# Mutating a minibinder against a bacterial cyclic nucleotide-binding domain-containing protein

The target was a bacterial cyclic nucleotide-binding domain-containing protein.

Target sequence: MFFDNLERSELEKIERVGVLKSFKAGECIINEGDSGRSFSIILAGEVEVSKKMPGGHHKVLVDLKEFDVVGELGFFGVKSRSATVTAKTDCEILEFDNIKFEDFVAVRPVVGMKIYKNMAKVLAERLASNDATLMNTIVWALGQPNNLAIDHDINIRLTPEESSSG

Starting binder: MDFIEYVREPLKDNPEALKEFDQLVEAGQKLKKNKSREQRKIIALLFAVPLYEKFEPIVNAKEFFKYMIEFLKKVQ

Computed backbone of the complex, before any changes:
């Protein structure tokens, strides 16, 4: 999902920008409150997202799996981690420094567009699974009822001349 | 100039594209209602990324991503 539609040469280049990290079940990947200078893609295993509640207990918010994104809010300028991410199983992640990733995509607009679109799809599916009203509104906004495959129809909703030329 | 203005400016000579753009912006504002700051940033990404493909690169993909990233960081 996150790596969808990347050519082999593109995938090899983006993999070099990331740092592969391994975690054993029970290890903390992201601590709530830490500074957020990176985001990560789950390559193998499952993780648990939780927040600390009054009294010191943790509330589980969601479980994430292969090809889900964690720490993405640091990419959007949120300074501190909003939740804790813990490995539920043995995990491998690919960690991207936000600045290095931005520099990489800035000179590679085709690759950058593919990656940002894939990130949007991953995050949209996460939002949709937690809010049916949000899901319906996202589908309406993107112009494709009952479908999150947004990349094939966005150009069609412009003027007929632009659609026919593309 | 901010990201919304940046994307809108090339559309000014195309009334149907402007109408579609303005409707998309309005839909995004409605989606962000009663959402956390985190969810609002994700929603902003969902609308910003298709704009590149939908309206074609106007001048420079590097400029588009610069404006988009700044926009996403400023979303409250």
């Amino acid at each position: 999902m996150f790596f969808d539609n990347l050519e082999r040469s593109e995938l090899e280049k983006i993999e070099r920008v990331g740092v592969l990290k391994s975690f054993k079940a029970g290890e903390c990947i992201i601590n709530e409150g830490d500074s957020g200078r990176s985001f990560s893609i789950i390559l193998a295993g499952e993780v648990e997202v939780s927040k600390k509640m009054p009294g010191g207990h943790h509330k589980v918010l969601v479980d994430l799996k292969e090809f889900d994104v964690v720490g993405e809010l640091g990419f959007f300028g949120v300074k501190s981690r909003s939740a804790t991410v813990t490995a539920k199983t043995d995990c491998e992640i690919l960690e991207f420094d936000n600045i290095k990733f931005e520099d990489f995509v800035a000179v590679r607009p085709v690759v950058g567009m593919k990656i940002y679109k894939n990130m949007a799809k991953v995050l949209a599916e996460r939002l949709a699974s937690n809010d049916a009203t949000l899901m319906n509104t996202i589908v309406w906004a993107l112009g494709q009822p009952n479908n999150l495959a947004i990349d094939h129809d966005i150009n069609i909703r412009l003027t007929p001349e632009e659609s026919s030329s593309g | 100039m901010d990201f919304i203005e940046y994307v809108r400016e090339p559309l000014k000579d195309n009334p149907e594209a402007l109408k579609e753009f303005d409707q998309l912006v309005e839909a995004g504002q409605k989606l962000k209602k009663n959402k956390s700051r985190e969810q609002r940033k994700i929603i902003a990404l969902l609308f910003a990324v298709p704009l590149y493909e939908k309206f074609e690169p106007i001048v420079n993909a590097k400029e588009f991503f610069k404006y988009m990233i700044e926009f996403l960081k400023k979303v409250q």

Every structure and change in binding described here was predicted by computer, not measured.

## Round 1: Leu45→Asp

The predicted verdict on Leu45→Asp was much worse binding. Leu45, in the binder's third helix, had rested against the target's Phe76, Met119 and Ala120; with aspartate, no reliable complex emerged. Burying a charge among these nonpolar residues probably cost too much.

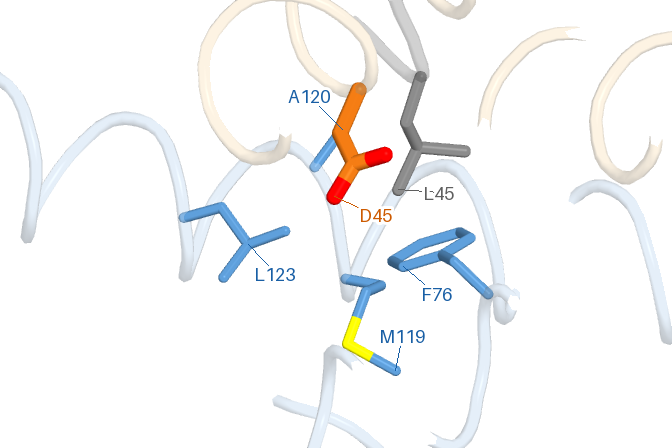
Leu45→Asp near the target's Phe76, Met119 and Ala120, with the old side chain gray, the new one orange and target residues blue. In every panel, a dashed line is a polar contact in that particular model; some don't hold up in repeat predictions, and the text doesn't count them.

## Round 2: Leu72→Met

Following Leu72→Met, predicted binding was essentially unaltered, and leucine stayed. Either side chain at this site in the binder's fourth helix lay against the target's Phe76. Flexible and similar in size, methionine could apparently do the same hydrophobic job.

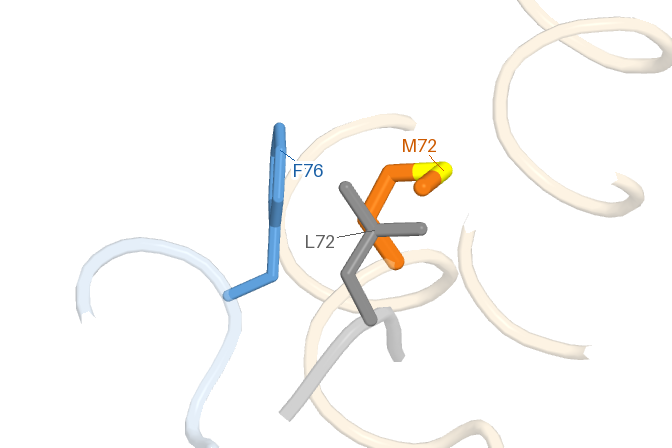
Leu72→Met beside the target's Phe76.

## Round 3: Lys54→Arg

The Lys54→Arg change seemed to do little for predicted binding and was not kept. Lys54, in the third helix, had no consistent partner on the target. Although the binder shifted, arginine only grazed the target's Trp140, so the swap preserved the charge and added little contact.

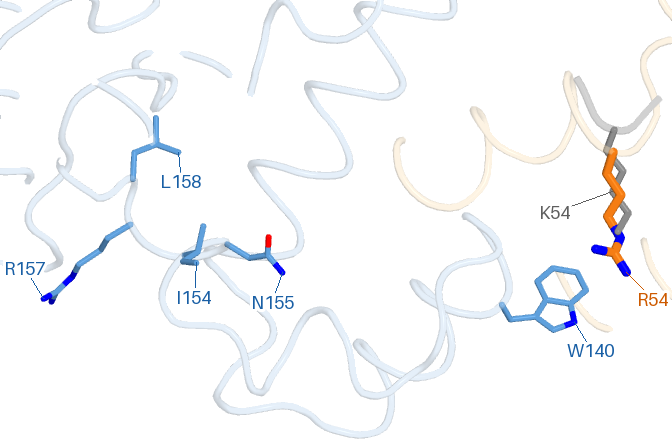
Lys54→Arg with the target's Trp140, Arg157 and Leu158.

## Round 4: Lys62→Glu

Upon Lys62→Glu, the complex was predicted to form more readily, and this design became the baseline. In the fourth helix, lysine had only brushed the target's Ala106, whereas glutamate settled against its Pro109.

The binder also moved, bringing its Arg37 to the target's Val78 and its Lys54 to the target's Leu148, while its Lys41 lost a hydrogen bond to the backbone of the target's Phe76. Glutamate formed no salt bridge, so the benefit may have come from the new seating.

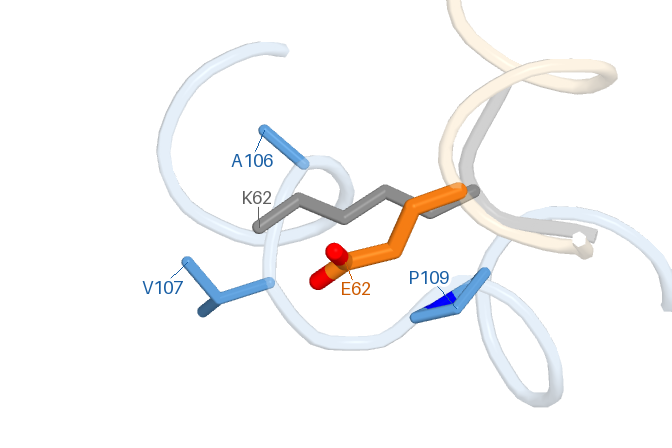
Lys62→Glu near the target's Ala106, Val107 and Pro109, with the old binder laid onto the new pose.

## Round 5: Leu46→Ala

In the model, Leu46→Ala left the binder worse at binding, so it was dropped. Leucine had reached from the third helix to the target's Ala120 and Ala124; alanine met Ile138 instead as the binder shifted. Contacts came and went elsewhere, including the loss of those newly made with the target's Val78 and Leu148. A methyl group was probably too small for this hydrophobic space.

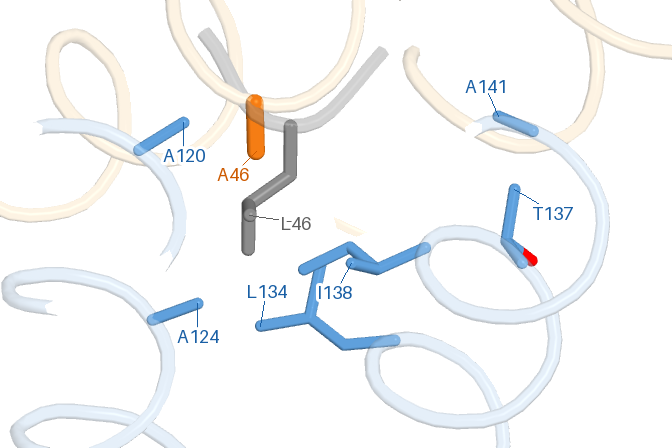
Leu46→Ala among the target's Ala120, Ala124 and Ile138.

## Round 6: Leu46→Ile

For Leu46→Ile, the computed verdict was improved binding, and the mutation joined the baseline. Isoleucine gave up the target's Ala120, kept Ala124 and added Ile138 and Leu142. The binder repositioned, with its Gln23 and Ala27 meeting the target's Trp140 and its Leu24 meeting Ala141, though contacts with the target's Val78 and Tyr116 were lost.

Isoleucine has leucine's bulk but branches closer to the backbone. Together with the alanine result, this suggested that both size and shape mattered here.

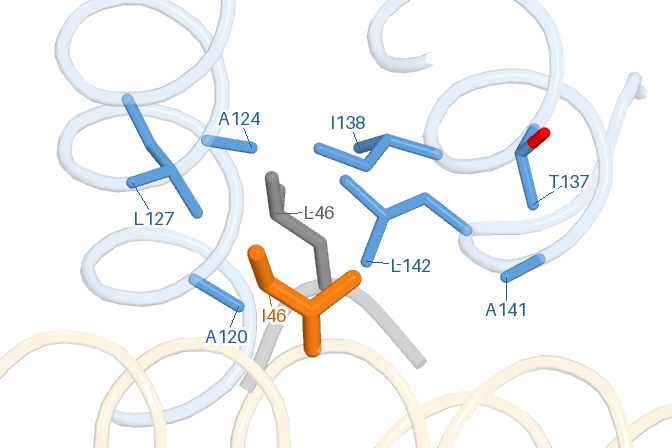
Leu46→Ile among the target's Ala120, Ala124, Ile138 and Leu142.

## Round 7: Phe47→Asn

Following Phe47→Asn, predicted binding was sharply reduced, and the baseline stood. The third-helix phenylalanine had leaned on the target's Ala141, and the asparagine variant had no dependable bound position. That modest contact hardly explained so large a loss; the ring may also have supported the binder's own fold.

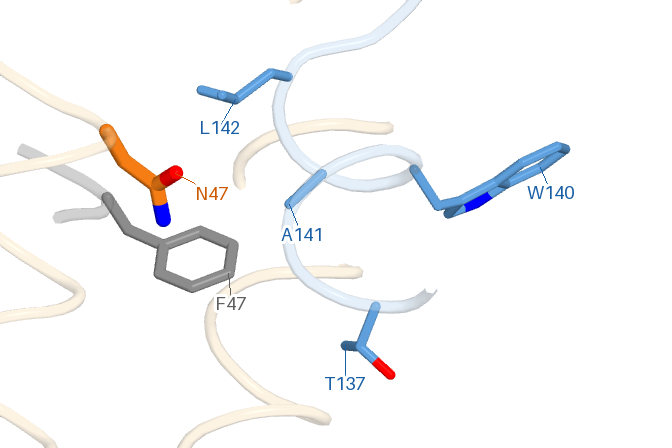
Phe47→Asn near the target's Trp140, Ala141 and Leu142.

## Round 8: Leu72→Phe

The Leu72→Phe change seemed to hurt predicted binding and was set aside. Both side chains touched the target's Phe76 and Tyr116, though the binder's Gln23 now lost the target's Trp140. The local contacts did not explain the decline. Since methionine had been tolerated, a larger, rigid ring may simply have fitted less comfortably.

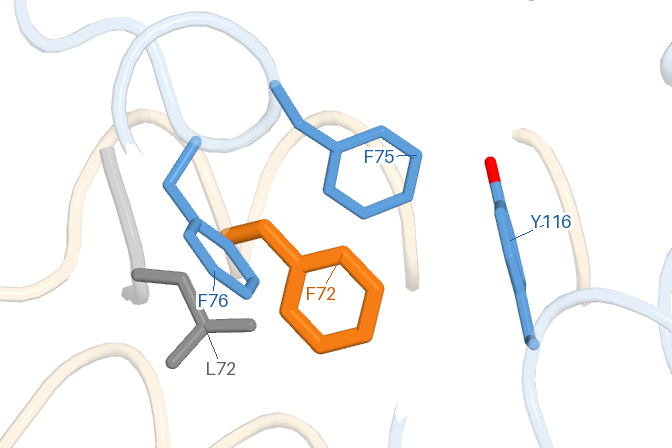
Leu72→Phe beside the target's Phe75, Phe76 and Tyr116.

## Round 9: Gln39→Glu

Upon Gln39→Glu, the complex was expected to form about as readily as before, so glutamine remained. Both residues touched the target's Leu127 from the third helix. Their shapes are nearly identical, and the contact probably depended on the carbon stem they share.

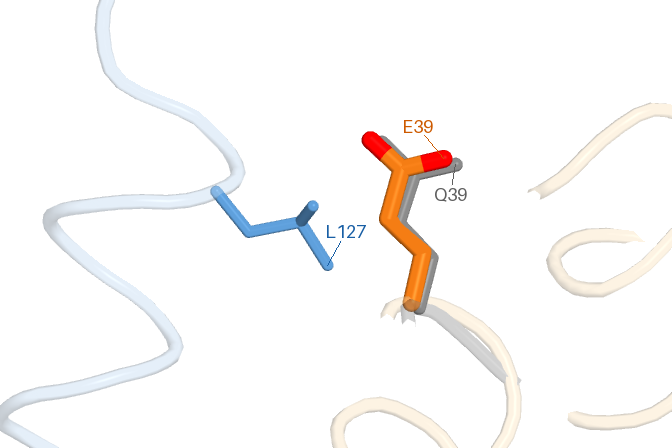
Gln39→Glu beside the target's Leu127.

## Round 10: Lys73→Met

As modelled, Lys73→Met left the binder no better or worse at binding, and it was not adopted. The fourth-helix lysine had touched the target's Phe76 and formed a salt bridge with Glu102. Methionine could not pair charges, but lay against Phe76, Gly77 and Glu102; elsewhere, the binder's Lys41 lost its hydrogen bond to the target's backbone, which had returned since round 4. Extra packing may have offset these losses.

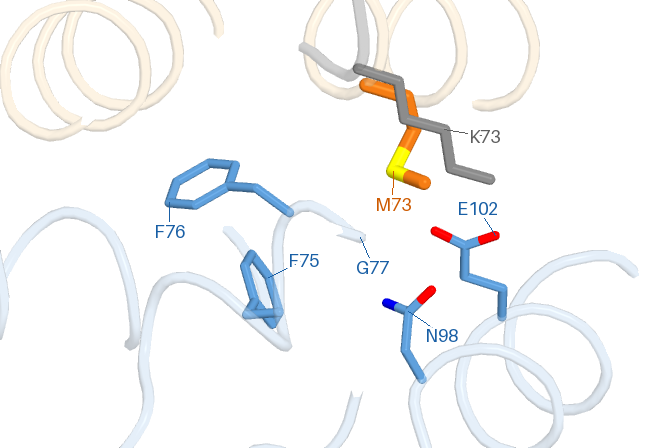
Lys73→Met near the target's Phe76, Gly77 and Glu102.

## Round 11: Lys41→Phe

The predicted verdict on Lys41→Phe was worse binding, so lysine stayed. From the third helix, it had lain along the target's Phe76 and Val78 and hydrogen-bonded to the Phe76 backbone. Phenylalanine touched the target's Leu73 and Phe76, but missed Val78 and could not donate that bond. Other contacts were reshuffled too. The ring seemed a poor substitute for lysine's long, flexible chain.

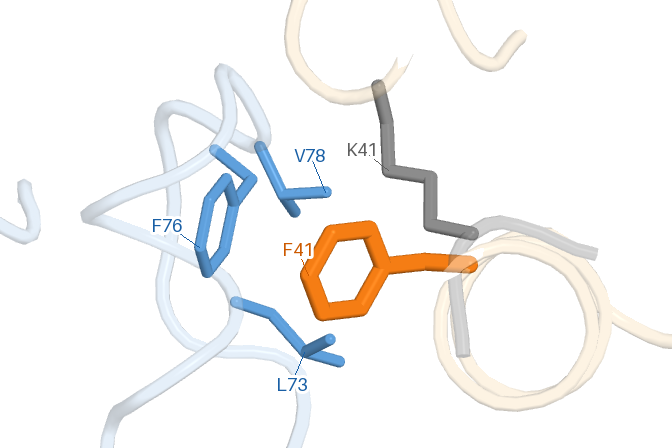
Lys41→Phe near the target's Leu73, Phe76 and Val78.

## Round 12: Leu45→Ser

Following Leu45→Ser, computed binding fell steeply, and the mutation was discarded. By now leucine nestled among the target's Phe76, Tyr116, Met119 and Ala120, while serine yielded no convincing complex. Because serine is neutral, charge alone could not account for both results at this position. The pocket apparently needed filling with a sizeable nonpolar group.

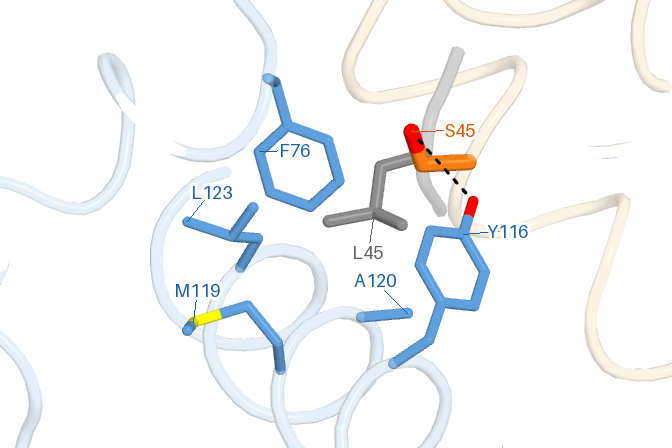
Leu45→Ser among the target's Phe76, Tyr116, Met119 and Ala120.

## Round 13: Phe55→Gly

The Phe55→Gly change seemed to hurt predicted binding badly, leaving the baseline in place. Phe55 had no lasting contact with the target, yet without it the binder could not be placed reliably. The interface offered no explanation. Glycine removes the ring and makes a helix more flexible, so the binder's own structure may have suffered.

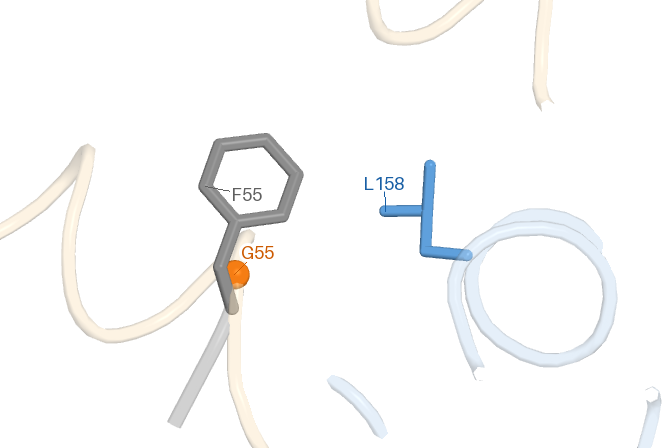
Phe55→Gly with the target's Leu158, the variant laid onto the earlier design's pose.

## Round 14: Glu38→Arg

Upon Glu38→Arg, the modelled complex formed more readily, giving a new baseline. Glutamate, early in the third helix, had touched the target's Leu73 and hydrogen-bonded to Ser82. Arginine kept Leu73 and traded Ser82 for a salt bridge with the target's Glu72.

The binder's Ile42 also gained the target's Phe76 and Leu127, while its Lys41 lost the backbone hydrogen bond. Placing a positive charge beside an acidic target residue was the likeliest source of the gain.

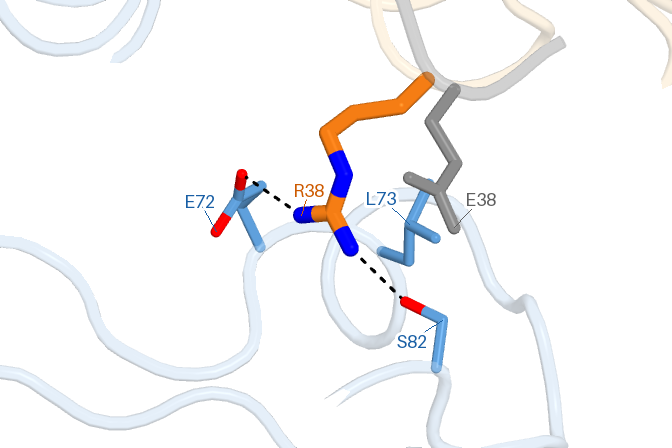
Glu38→Arg near the target's Glu72, Leu73 and Ser82.

## Round 15: Lys41→Asn

In the model, Lys41→Asn made the binder worse at binding, and it was not kept. Lysine had spanned the target's Phe76 and Val78, but the shorter asparagine reached only Phe76. The binder's Ile42 and Leu72 also lost that ring, although its Glu62 gained the target's Val107. With the hydrogen bond already absent from the baseline, lysine's reach looked like the more important feature.

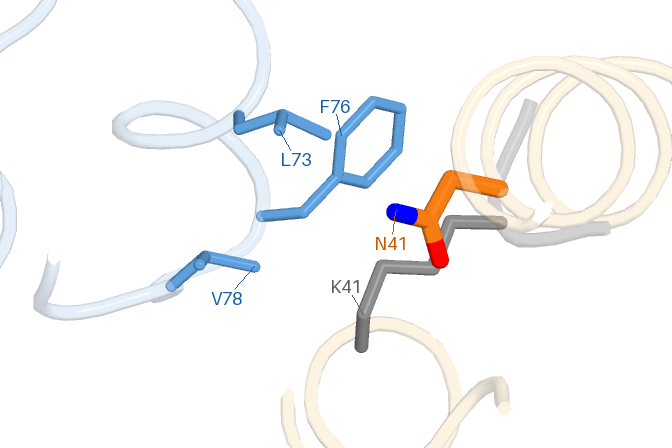
Lys41→Asn near the target's Leu73, Phe76 and Val78.

## Round 16: Lys41→Val

For Lys41→Val, the computed verdict was far worse binding, and lysine again remained. Valine kept the target's Phe76 but missed Val78, as phenylalanine and asparagine had. The binder's Lys73 gained Phe76, while its Ile42, Leu45 and Ile69 lost the target's Phe76, Tyr116 and Glu102, respectively. Short reach, compounded by valine's weak preference for helices, may explain the larger drop.

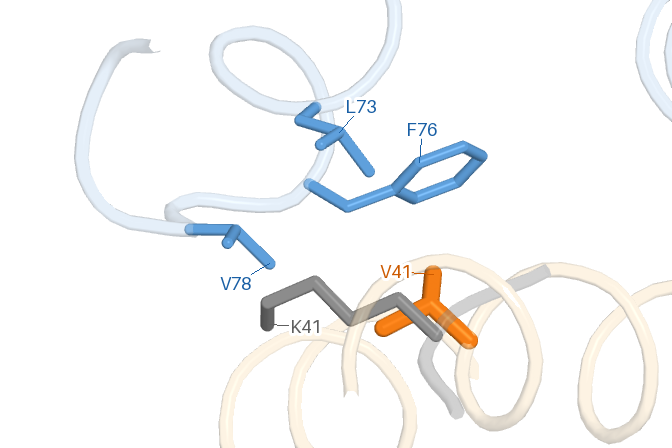
Lys41→Val near the target's Leu73, Phe76 and Val78.

## Round 17: Pro50→Ala

Following Pro50→Ala, predicted binding was enhanced, and the mutation was carried forward. Proline had only skimmed the target's Ala141 and Leu142, whereas alanine sat against Ala141. Nearby, the binder's Val49 gained the target's Ala120 and its Tyr52 gained Lys117, though some fourth-helix contacts slipped away.

Proline lacks the backbone hydrogen that helices use for bonding. Replacing it may have let the third helix lie more evenly on the target.

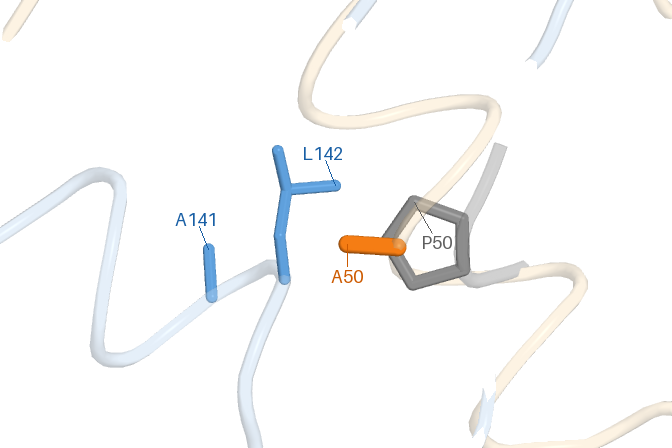
Pro50→Ala beside the target's Ala141 and Leu142.

## Round 18: Glu62→Asp

The Glu62→Asp change seemed to make little difference to predicted binding, so glutamate stayed. Both acidic side chains rested on the target's Pro109, suggesting that the exact length mattered little.

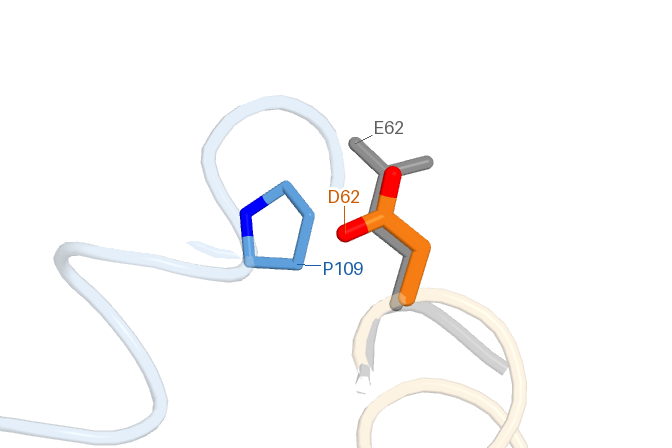
Glu62→Asp beside the target's Pro109.

## The final design

The best design carried Glu38→Arg/Leu46→Ile/Pro50→Ala/Lys62→Glu. It was predicted to bind far better than the starting binder, with a confidently modelled interface.

Final binder: MDFIEYVREPLKDNPEALKEFDQLVEAGQKLKKNKSRRQRKIIALIFAVALYEKFEPIVNAEEFFKYMIEFLKKVQ

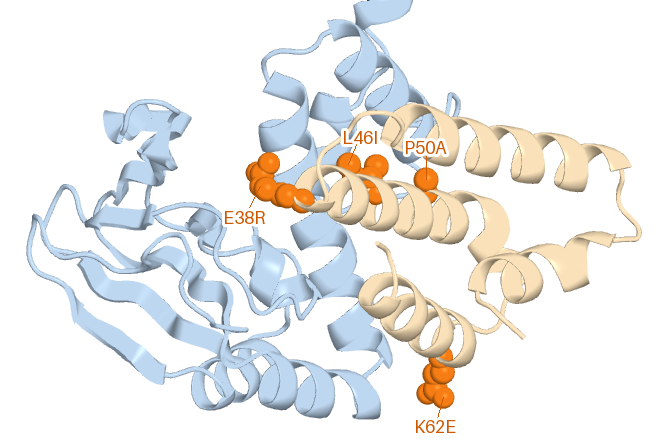
The final complex, with the target pale blue, the binder pale orange and side chains that differ from the start as orange spheres.

## What this target wants from a binder

The predictions favor a hydrophobic face on the binder's third helix. Leu45 filled the pocket formed by the target's Phe76, Tyr116, Met119 and Ala120. Position 46 did best with isoleucine, reaching the target's Ala124, Ile138 and Leu142, while Phe47 and a small, helix-friendly Ala50 met its Ala141. In the fourth helix, Phe65, Met68 and Ile69 covered the target's Tyr116, although they were never varied. Neighboring position 72 accepted leucine or methionine.

Around that core, the models favor arginine at binder position 38 to pair with the target's Glu72, a long lysine at 41 to span its Phe76 and Val78, and an acidic residue at 62 beside its Pro109. Binder positions 39, 54 and 73 tolerated the substitutions tried.

The predictions argue against small polar or charged residues at binder positions 45 and 47, alanine at 46, proline at 50, phenylalanine at 72, and short or aromatic replacements at 41. They also favor keeping the binder's Phe55, a reminder that a residue can matter without steadily touching the target.